# Substitutions in a minibinder against a MarR family regulator

The target was a bacterial MarR family transcriptional regulator.

Target sequence: MLELEPLCFSSECPSRALFDQIADKWSMMVLAVLDDGPQRFNAIRRRLQGVTQKALTQCLRRLERNGLVSREVISLSPVAVQYQITPLGRTLQEPLQELHKWTLVRLPEVRAARQTFDGTTKGMTTTDGLPLGSAA

Starting binder sequence: SSLADKLLDYASEQVDAFAEALEASGKEVDEDYVAMELNSISIYIIDSLPEYDENGELTEKLSKEDKEDVEEAFELIEEIYDKYLN

Folding the sequences together gives this model.
Amino acid sequence: MLELEPLCFSSECPSRALFDQIADKWSMMVLAVLDDGPQRFNAIRRRLQGVTQKALTQCLRRLERNGLVSREVISLSPVAVQYQITPLGRTLQEPLQELHKWTLVRLPEVRAARQTFDGTTKGMTTTDGLPLGSAA
Amino acid sequence: SSLADKLLDYASEQVDAFAEALEASGKEVDEDYVAMELNSISIYIIDSLPEYDENGELTEKLSKEDKEDVEEAFELIEEIYDKYLN
Repeated sequence: MLELEPLCFSSECPSRALFDQIADKWSMMVLAVLDDGPQRFNAIRRRLQGVTQKALTQCLRRLERNGLVSREVISLSPVAVQYQITPLGRTLQEPLQELHKWTLVRLPEVRAARQTFDGTTKGMTTTDGLPLGSAA
Repeated sequence: SSLADKLLDYASEQVDAFAEALEASGKEVDEDYVAMELNSISIYIIDSLPEYDENGELTEKLSKEDKEDVEEAFELIEEIYDKYLN
């Protein structure tokens, strides 16, 4: 059993630098799409509604640079390439599945907290008519 | 005069030439071919730029004009995608 070190927030910490590279909107979705096996670029794009060519290209280049995805030529006549998750990238699939499970289980609690926050700070005032966050 | 300027000029020429070739073809277009060419051109543009930040935005190292040229190239790429792949 590995002992976990505390998160380091310094810009010099290697784990923070890696987290910064993969904690974006499209990276997690791309890795999830590639869980089904190798995919052509356009197949990935069609599954990720709203992604642009620019955003997906940047995301895939970043994932390649970090060794989580590989781009492979599968034919030369005609030229065809595909993207696939690497063994290193596959080690992220379980953490991503656990995060997804967390959102499904905890969404009602998050919604309740959000409603309380919105009702207390935006739609309600103190008995004296002052917003809770403005009198300090 | 900078290397980025020369690479962006080349990329713009490649996107324009590709759009012209597709229109001149006038025939049923192989979607895999179009997707491959768009992917290759997109990679070329991204790899020619100094850096993108974590949100996928260009750093301030590019001039305003170069940033606009990158956006224009990707706008044309989106038009090709919408016309032939969507």

Every structure and every effect on binding was a computer prediction, not a measurement.

## The binder's second and third helices

The first design combined Glu71Asp and Tyr81Gln in the binder's third helix. All told, this variant was predicted to bind the target far more weakly than the starting design, which remained the incumbent. Binder Glu71 had formed a salt bridge with target Lys54, and binder Tyr81 had rested against target Arg45. A shorter acid might have struggled to reach the lysine, and glutamine offered no ring for the arginine to lie on. The variant could not be placed reliably on the target, however, and the two effects could not be separated.

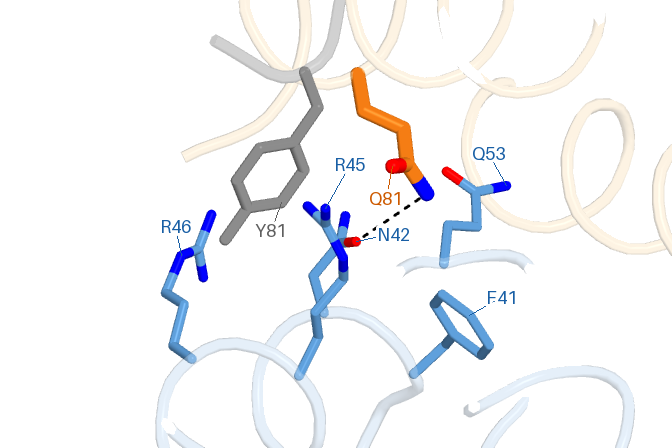
Tyr81Gln, with the old side chain in gray, the new one in orange, and target Phe41, Asn42, Arg45, Arg46 and Gln53 in blue. Throughout, dashed lines are the polar contacts of just the one model drawn; the description keeps to bonds found in a majority of the models.

Scoring Ile43Glu, in the second helix, suggested essentially unchanged binding, and the substitution was not kept. The isoleucine had lain against target Arg61 and Arg71; the glutamate formed salt bridges with both and touched target Thr57. Elsewhere, binder Glu31 gained a salt bridge with target Arg46, while the losses included the hydrogen bond from binder Asn39 to target Arg71. The new charge pairs may only have repaid the lost contacts and the cost of stripping water from a carboxylate.

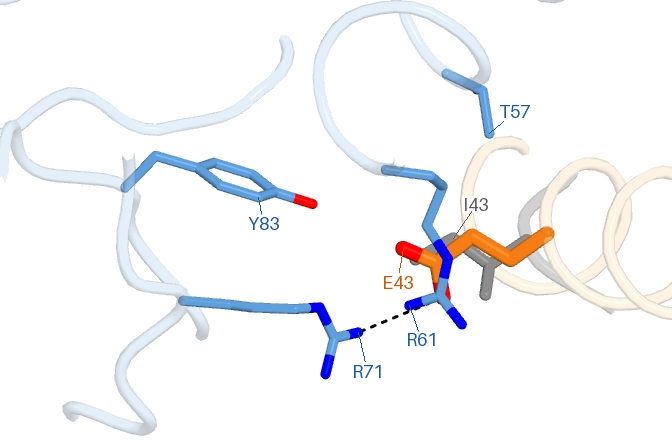
Ile43Glu beside target Thr57, Arg61, Arg71 and Tyr83.

The variant carrying Leu38Val and Glu78Arg behaved in the prediction as a compromised binder and was set aside. Binder Leu38, in the second helix, had only grazed target Gln53. Binder Glu78, in the third, had paired with target Arg45, touched target Thr52 and hydrogen-bonded to the backbone of Gln53. No dependable complex emerged. Reversing the charge beside an arginine was a plausible cause, although the valine could also have contributed.

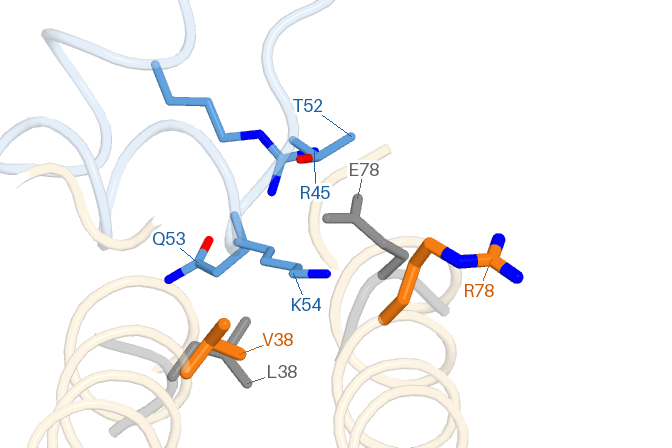
Glu78Arg and Leu38Val, overlaid on the incumbent's pose, with target Arg45, Thr52, Gln53 and Lys54.

Next came Leu38His alone. All told, it was expected to bind far more weakly than the incumbent. The leucine's marginal contact with target Gln53 did not explain so large a loss, and the histidine's contacts were uncertain. Leucine may instead have supported the packing of the binder's own helices, a role poorly suited to a polar ring.

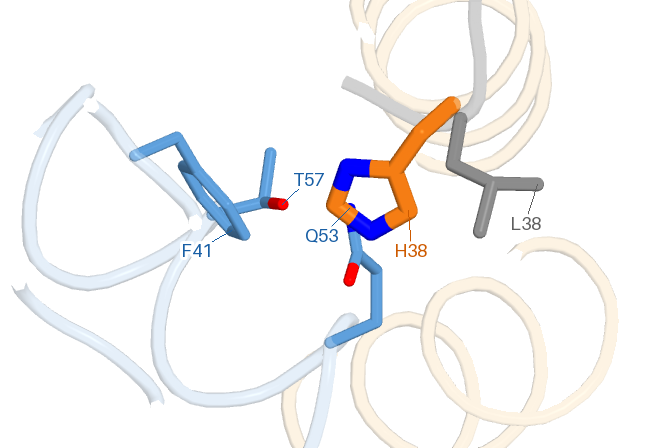
Leu38His, overlaid on the incumbent's pose, with target Phe41, Gln53 and Thr57.

Scoring Leu38Ser together with Tyr81Gln suggested much poorer binding, and neither was retained. Serine removed most of the hydrophobic side chain near target Gln53, while glutamine removed the ring that had met target Arg45. The resulting arrangement was too uncertain to interpret, and either loss of nonpolar surface could have mattered.

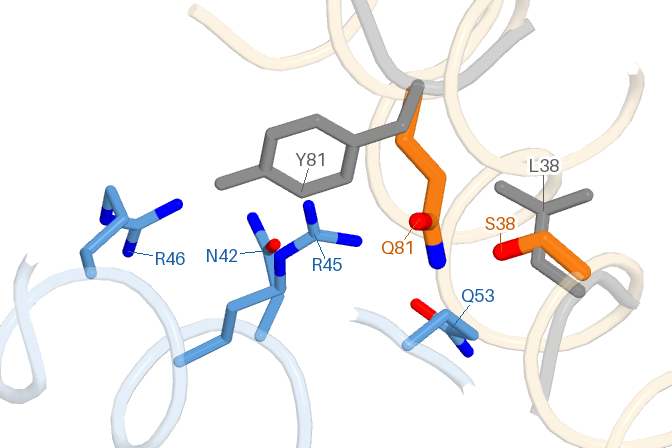
Tyr81Gln and Leu38Ser, superimposed on the incumbent's pose, with target Asn42, Arg45, Arg46 and Gln53.

## The middle of the second helix

The variant with Met36Tyr and Leu38Ile was modelled as a severely compromised binder. Binder Met36 had fitted against target Val79 and Val81, where a rigid aromatic ring might have been harder to accommodate. Isoleucine kept binder position 38 hydrophobic but branched close to the backbone, which helices tolerate less well. Without a trustworthy complex, both explanations remained conjecture, and the starting design stayed in place.

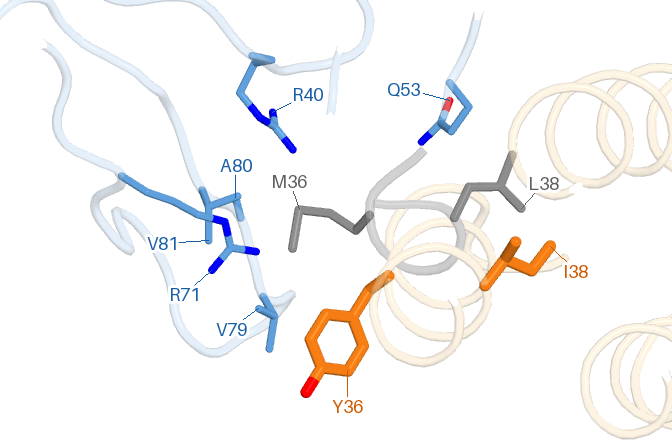
Met36Tyr and Leu38Ile, overlaid on the incumbent's pose, with target Arg40, Gln53, Arg71, Val79, Ala80 and Val81.

Ser42Leu was then paired with Asp47His. All told, the pair was predicted to bind far more weakly and was dropped. Binder Ser42 had sat against target Thr57, and binder Asp47 had formed a salt bridge with target Arg61. The new contacts could not be established, but the design put a hydrocarbon beside a polar target residue and removed the arginine's acidic partner. Either could have been costly.

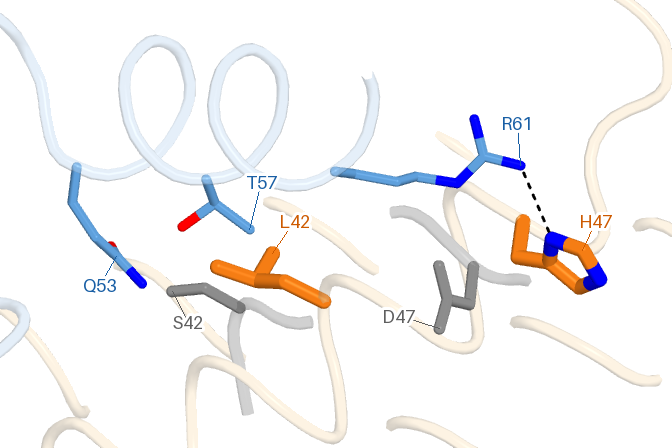
Ser42Leu and Asp47His beside target Gln53, Thr57 and Arg61.

Scoring Ser42Met alone suggested much poorer binding than the incumbent's. Serine's contact with target Thr57 gave way to a complex with no well-defined arrangement. Here a single substitution at binder position 42 accounted for the loss, although this design could not distinguish the added length from the missing hydroxyl group.

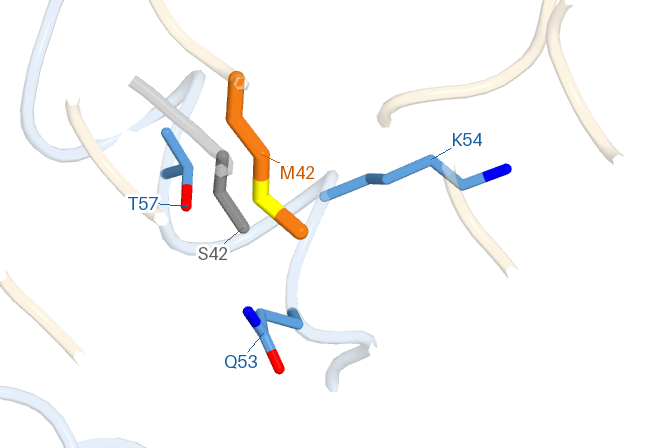
Ser42Met beside target Gln53, Lys54 and Thr57.

## Around target Arg40 and Asn42

Variant Leu85Ile, altered in the binder's terminal loop, behaved computationally as an improved binder and became the incumbent. Both side chains only brushed target Asn42, so the local contact did not explain the gain. Elsewhere, binder Tyr81 came to rest on target Gln53, while the loop bearing binder Tyr52, Glu54 and Gly56 lost contacts with target Gln58 and Asp20. A small shift in how the binder sat may have been responsible.

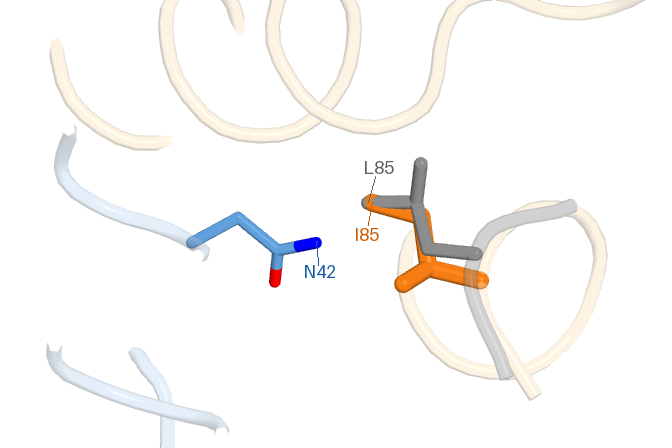
Leu85Ile beside target Asn42.

Met36Asp and Phe74Tyr were added to that incumbent. All told, the variant was predicted to bind more strongly, and both were carried forward. Where methionine had lain against target Val79 and Val81, binder Asp36 kept the Val81 contact, hydrogen-bonded to that residue's backbone and formed a salt bridge with target Arg40. Binder Tyr74 leaned on target Lys54 as phenylalanine had. Binder Asp32 and Tyr33 also gained packing against target Arg40 and Pro78, respectively. The aspartate's polar contacts offered an appealing explanation, but neither substitution was tested alone.

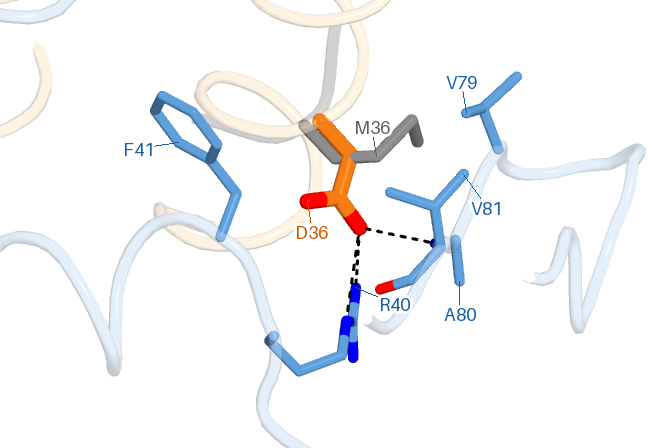
Met36Asp beside target Arg40, Phe41, Val79, Ala80 and Val81.

## Facing target Gln53, Lys54 and Thr57

The variant combining Ser42Arg and Tyr81His was modelled as an improved binder and took over as the incumbent. In the preceding design, binder Ser42 had hydrogen-bonded to target Gln53 and touched target Thr57; arginine lay along both and hydrogen-bonded to Thr57. Binder Tyr81 had contacted target Phe41, Arg45 and Gln53 and hydrogen-bonded to target Asn42, whereas histidine concentrated on Gln53, with packing and a hydrogen bond.

Hydrogen bonds were lost from binder Asn39 to target Arg71 and from binder Glu78 to the target Gln53 backbone. The gain belonged to the pair, but the fit of arginine implied that length alone had not been methionine's problem at binder position 42.

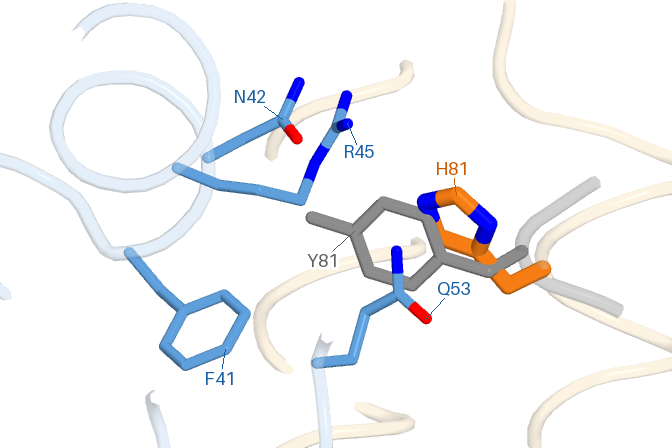
Tyr81His beside target Phe41, Asn42, Arg45 and Gln53.

Scoring Arg42Phe suggested much poorer binding, so the arginine stayed. Phenylalanine could not supply the hydrogen bond to target Thr57, and no convincing placement was found. Taken with the leucine and methionine designs, this pointed to a site that preferred a hydrogen-bonding side chain, whether short like serine or long like arginine.

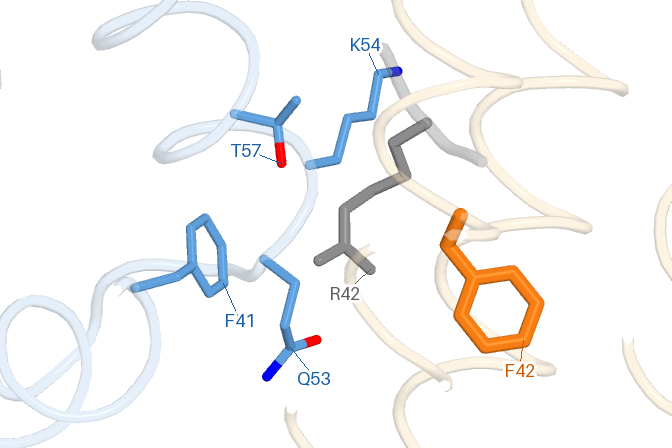
Arg42Phe, overlaid on the incumbent's pose, with target Phe41, Gln53, Lys54 and Thr57.

Variant Glu71Tyr behaved in the prediction as a severely compromised binder and was not kept. It removed the charge that had paired with target Lys54, and the tyrosine's own contacts were unresolved. The salt bridge therefore seemed important. The earlier aspartate at this position hinted that reach mattered too, although it had come with a second substitution.

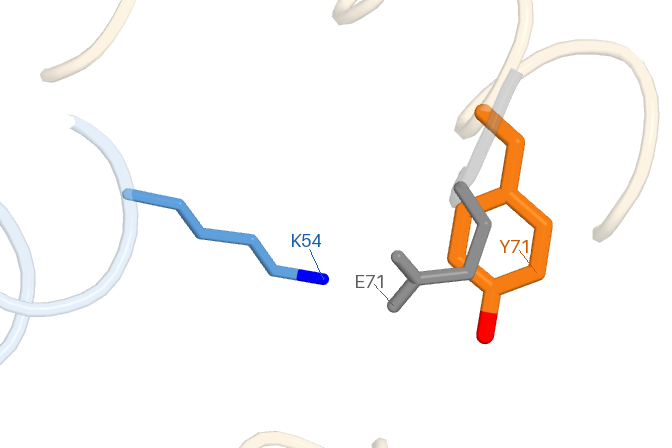
Glu71Tyr beside target Lys54.

## Acidic residues of the second helix and the binder's tail

The next design joined Asp32Gly with the reversion Ile85Leu. All told, it was expected to bind far more weakly, and the incumbent stood. Binder Asp32 had lain against target Arg40, while binder Ile85 had only skimmed target Asn42, Arg45 and Arg46. The variant had no reliable bound structure. Glycine removed a contacting side chain and may have loosened the helix, but the reversion also undid an earlier gain, so the blame could not be assigned.

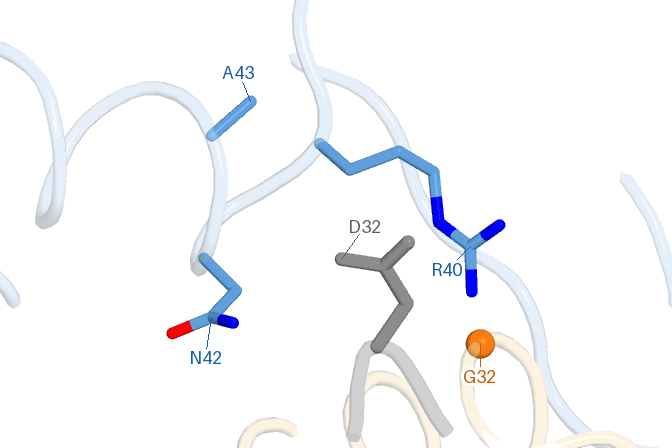
Asp32Gly, superimposed on the incumbent's pose, with target Arg40, Asn42 and Ala43.

Scoring Glu37Trp suggested much poorer binding, and the glutamate was retained. Binder Glu37 had touched target Val79, a hydrophobic neighbour that might have seemed suited to tryptophan. The large ring may have crowded that target loop, or the lost negative charge may have mattered near an arginine-rich surface. The modelled complex was too doubtful to decide.

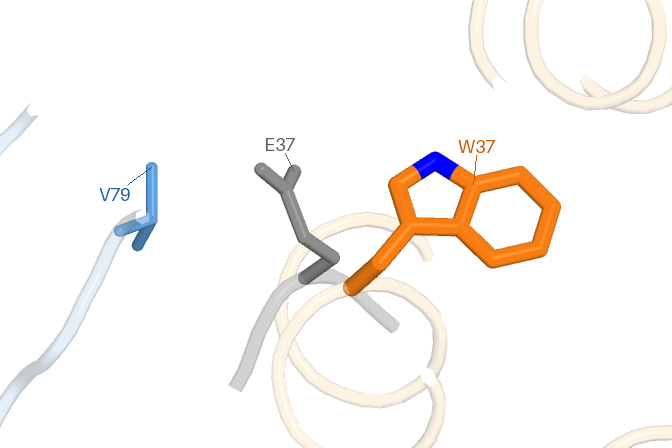
Glu37Trp, overlaid on the incumbent's pose, with target Val79.

The variant with both Glu37Trp and Asp47Trp was computed to be a severely compromised binder and was discarded. Besides changing the residue against target Val79, it removed the acid paired with target Arg61, and no credible arrangement resulted. Because Glu37Trp had been so damaging alone, this design revealed little about binder position 47.

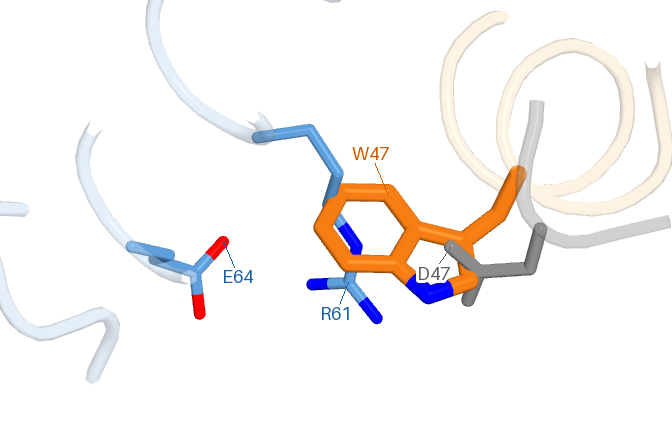
Asp47Trp, superimposed on the incumbent's pose, with target Arg61 and Glu64.

Asp32Arg followed as a single substitution. All told, it was predicted to bind far more weakly than the incumbent. The aspartate had rested against target Arg40 and, in the starting design, had formed a salt bridge with it. Although the new contacts were unknown, repulsion between the arginines was a reasonable inference. A preference for an acid here also fitted the glycine design.

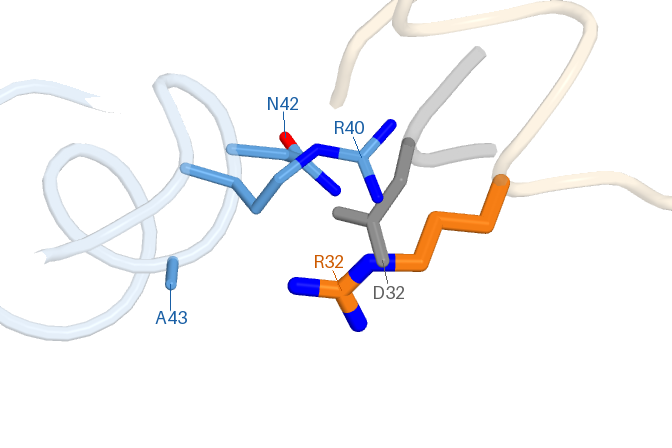
Asp32Arg, overlaid on the incumbent's pose, with target Arg40, Asn42 and Ala43.

Scoring Asn86His, at the binder's C terminus, suggested about the same binding, and it was not adopted. Binder Asn86 had made a backbone hydrogen bond to target Arg46, whereas histidine made only glancing contact with target Arg45. Binder Ile46 also lost its contact with target Arg61. The terminal hydrogen bond apparently contributed little, as is common at mobile chain ends.

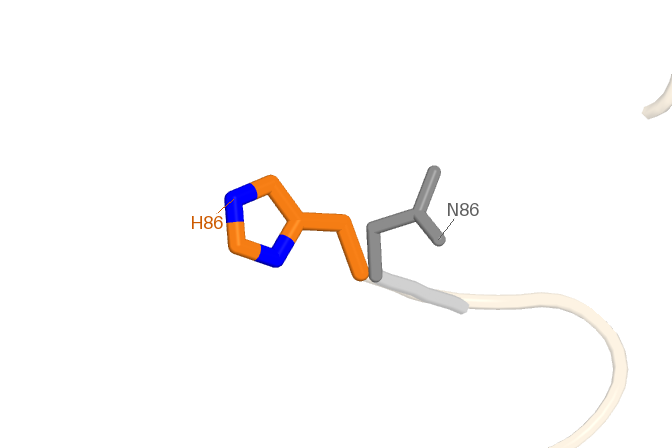
Asn86His, with no target residue near enough to be drawn.

## The interface as a whole

The best design overall carried Met36Asp, Ser42Arg, Phe74Tyr, Tyr81His and Leu85Ile. It was predicted to bind far better than the starting design, and its interface was modelled with confidence.

Final binder sequence: SSLADKLLDYASEQVDAFAEALEASGKEVDEDYVADELNSIRIYIIDSLPEYDENGELTEKLSKEDKEDVEEAYELIEEIHDKYIN

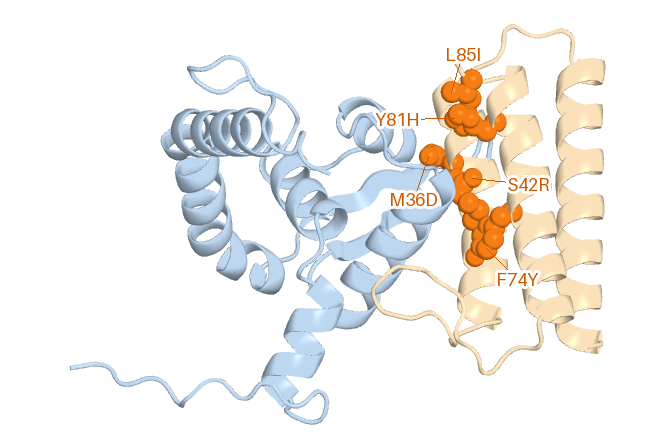
The final complex, with the target in pale blue, the binder in pale orange and the side chains that differ from the start as orange spheres.

The predictions favored a binder that met this target's basic residues with acids. Binder Asp32 and Asp36 faced target Arg40, with Asp36 also reaching the backbone of target Val81, and binder Glu71 paired with target Lys54. Single substitutions supported the acids at positions 32 and 71 most directly. Salt bridges from binder Glu31 to target Arg46 and from binder Asp47 to target Arg61 completed the pattern, though neither position was tested in isolation.

At the centre, the predictions favored hydrogen-bonding side chains against target Gln53 and Thr57, best supplied by binder Arg42 and His81 together, alongside the unchanged binder Asn39. Packing came from binder Tyr33 and Glu37 on the target loop around Val79, binder Ile43 and Ile46 around target Arg61, and an aromatic ring at binder position 74 on target Lys54. Leucine at binder position 38 and isoleucine at 85 were preferred despite scant contact with the target, while glutamate at 43 and histidine at 86 made little difference.

The changes to avoid, by these predictions, were nonpolar side chains at binder position 42, tryptophan at 37, replacement of Leu38, and loss or reversal of the negative charges facing target Arg40 and Lys54.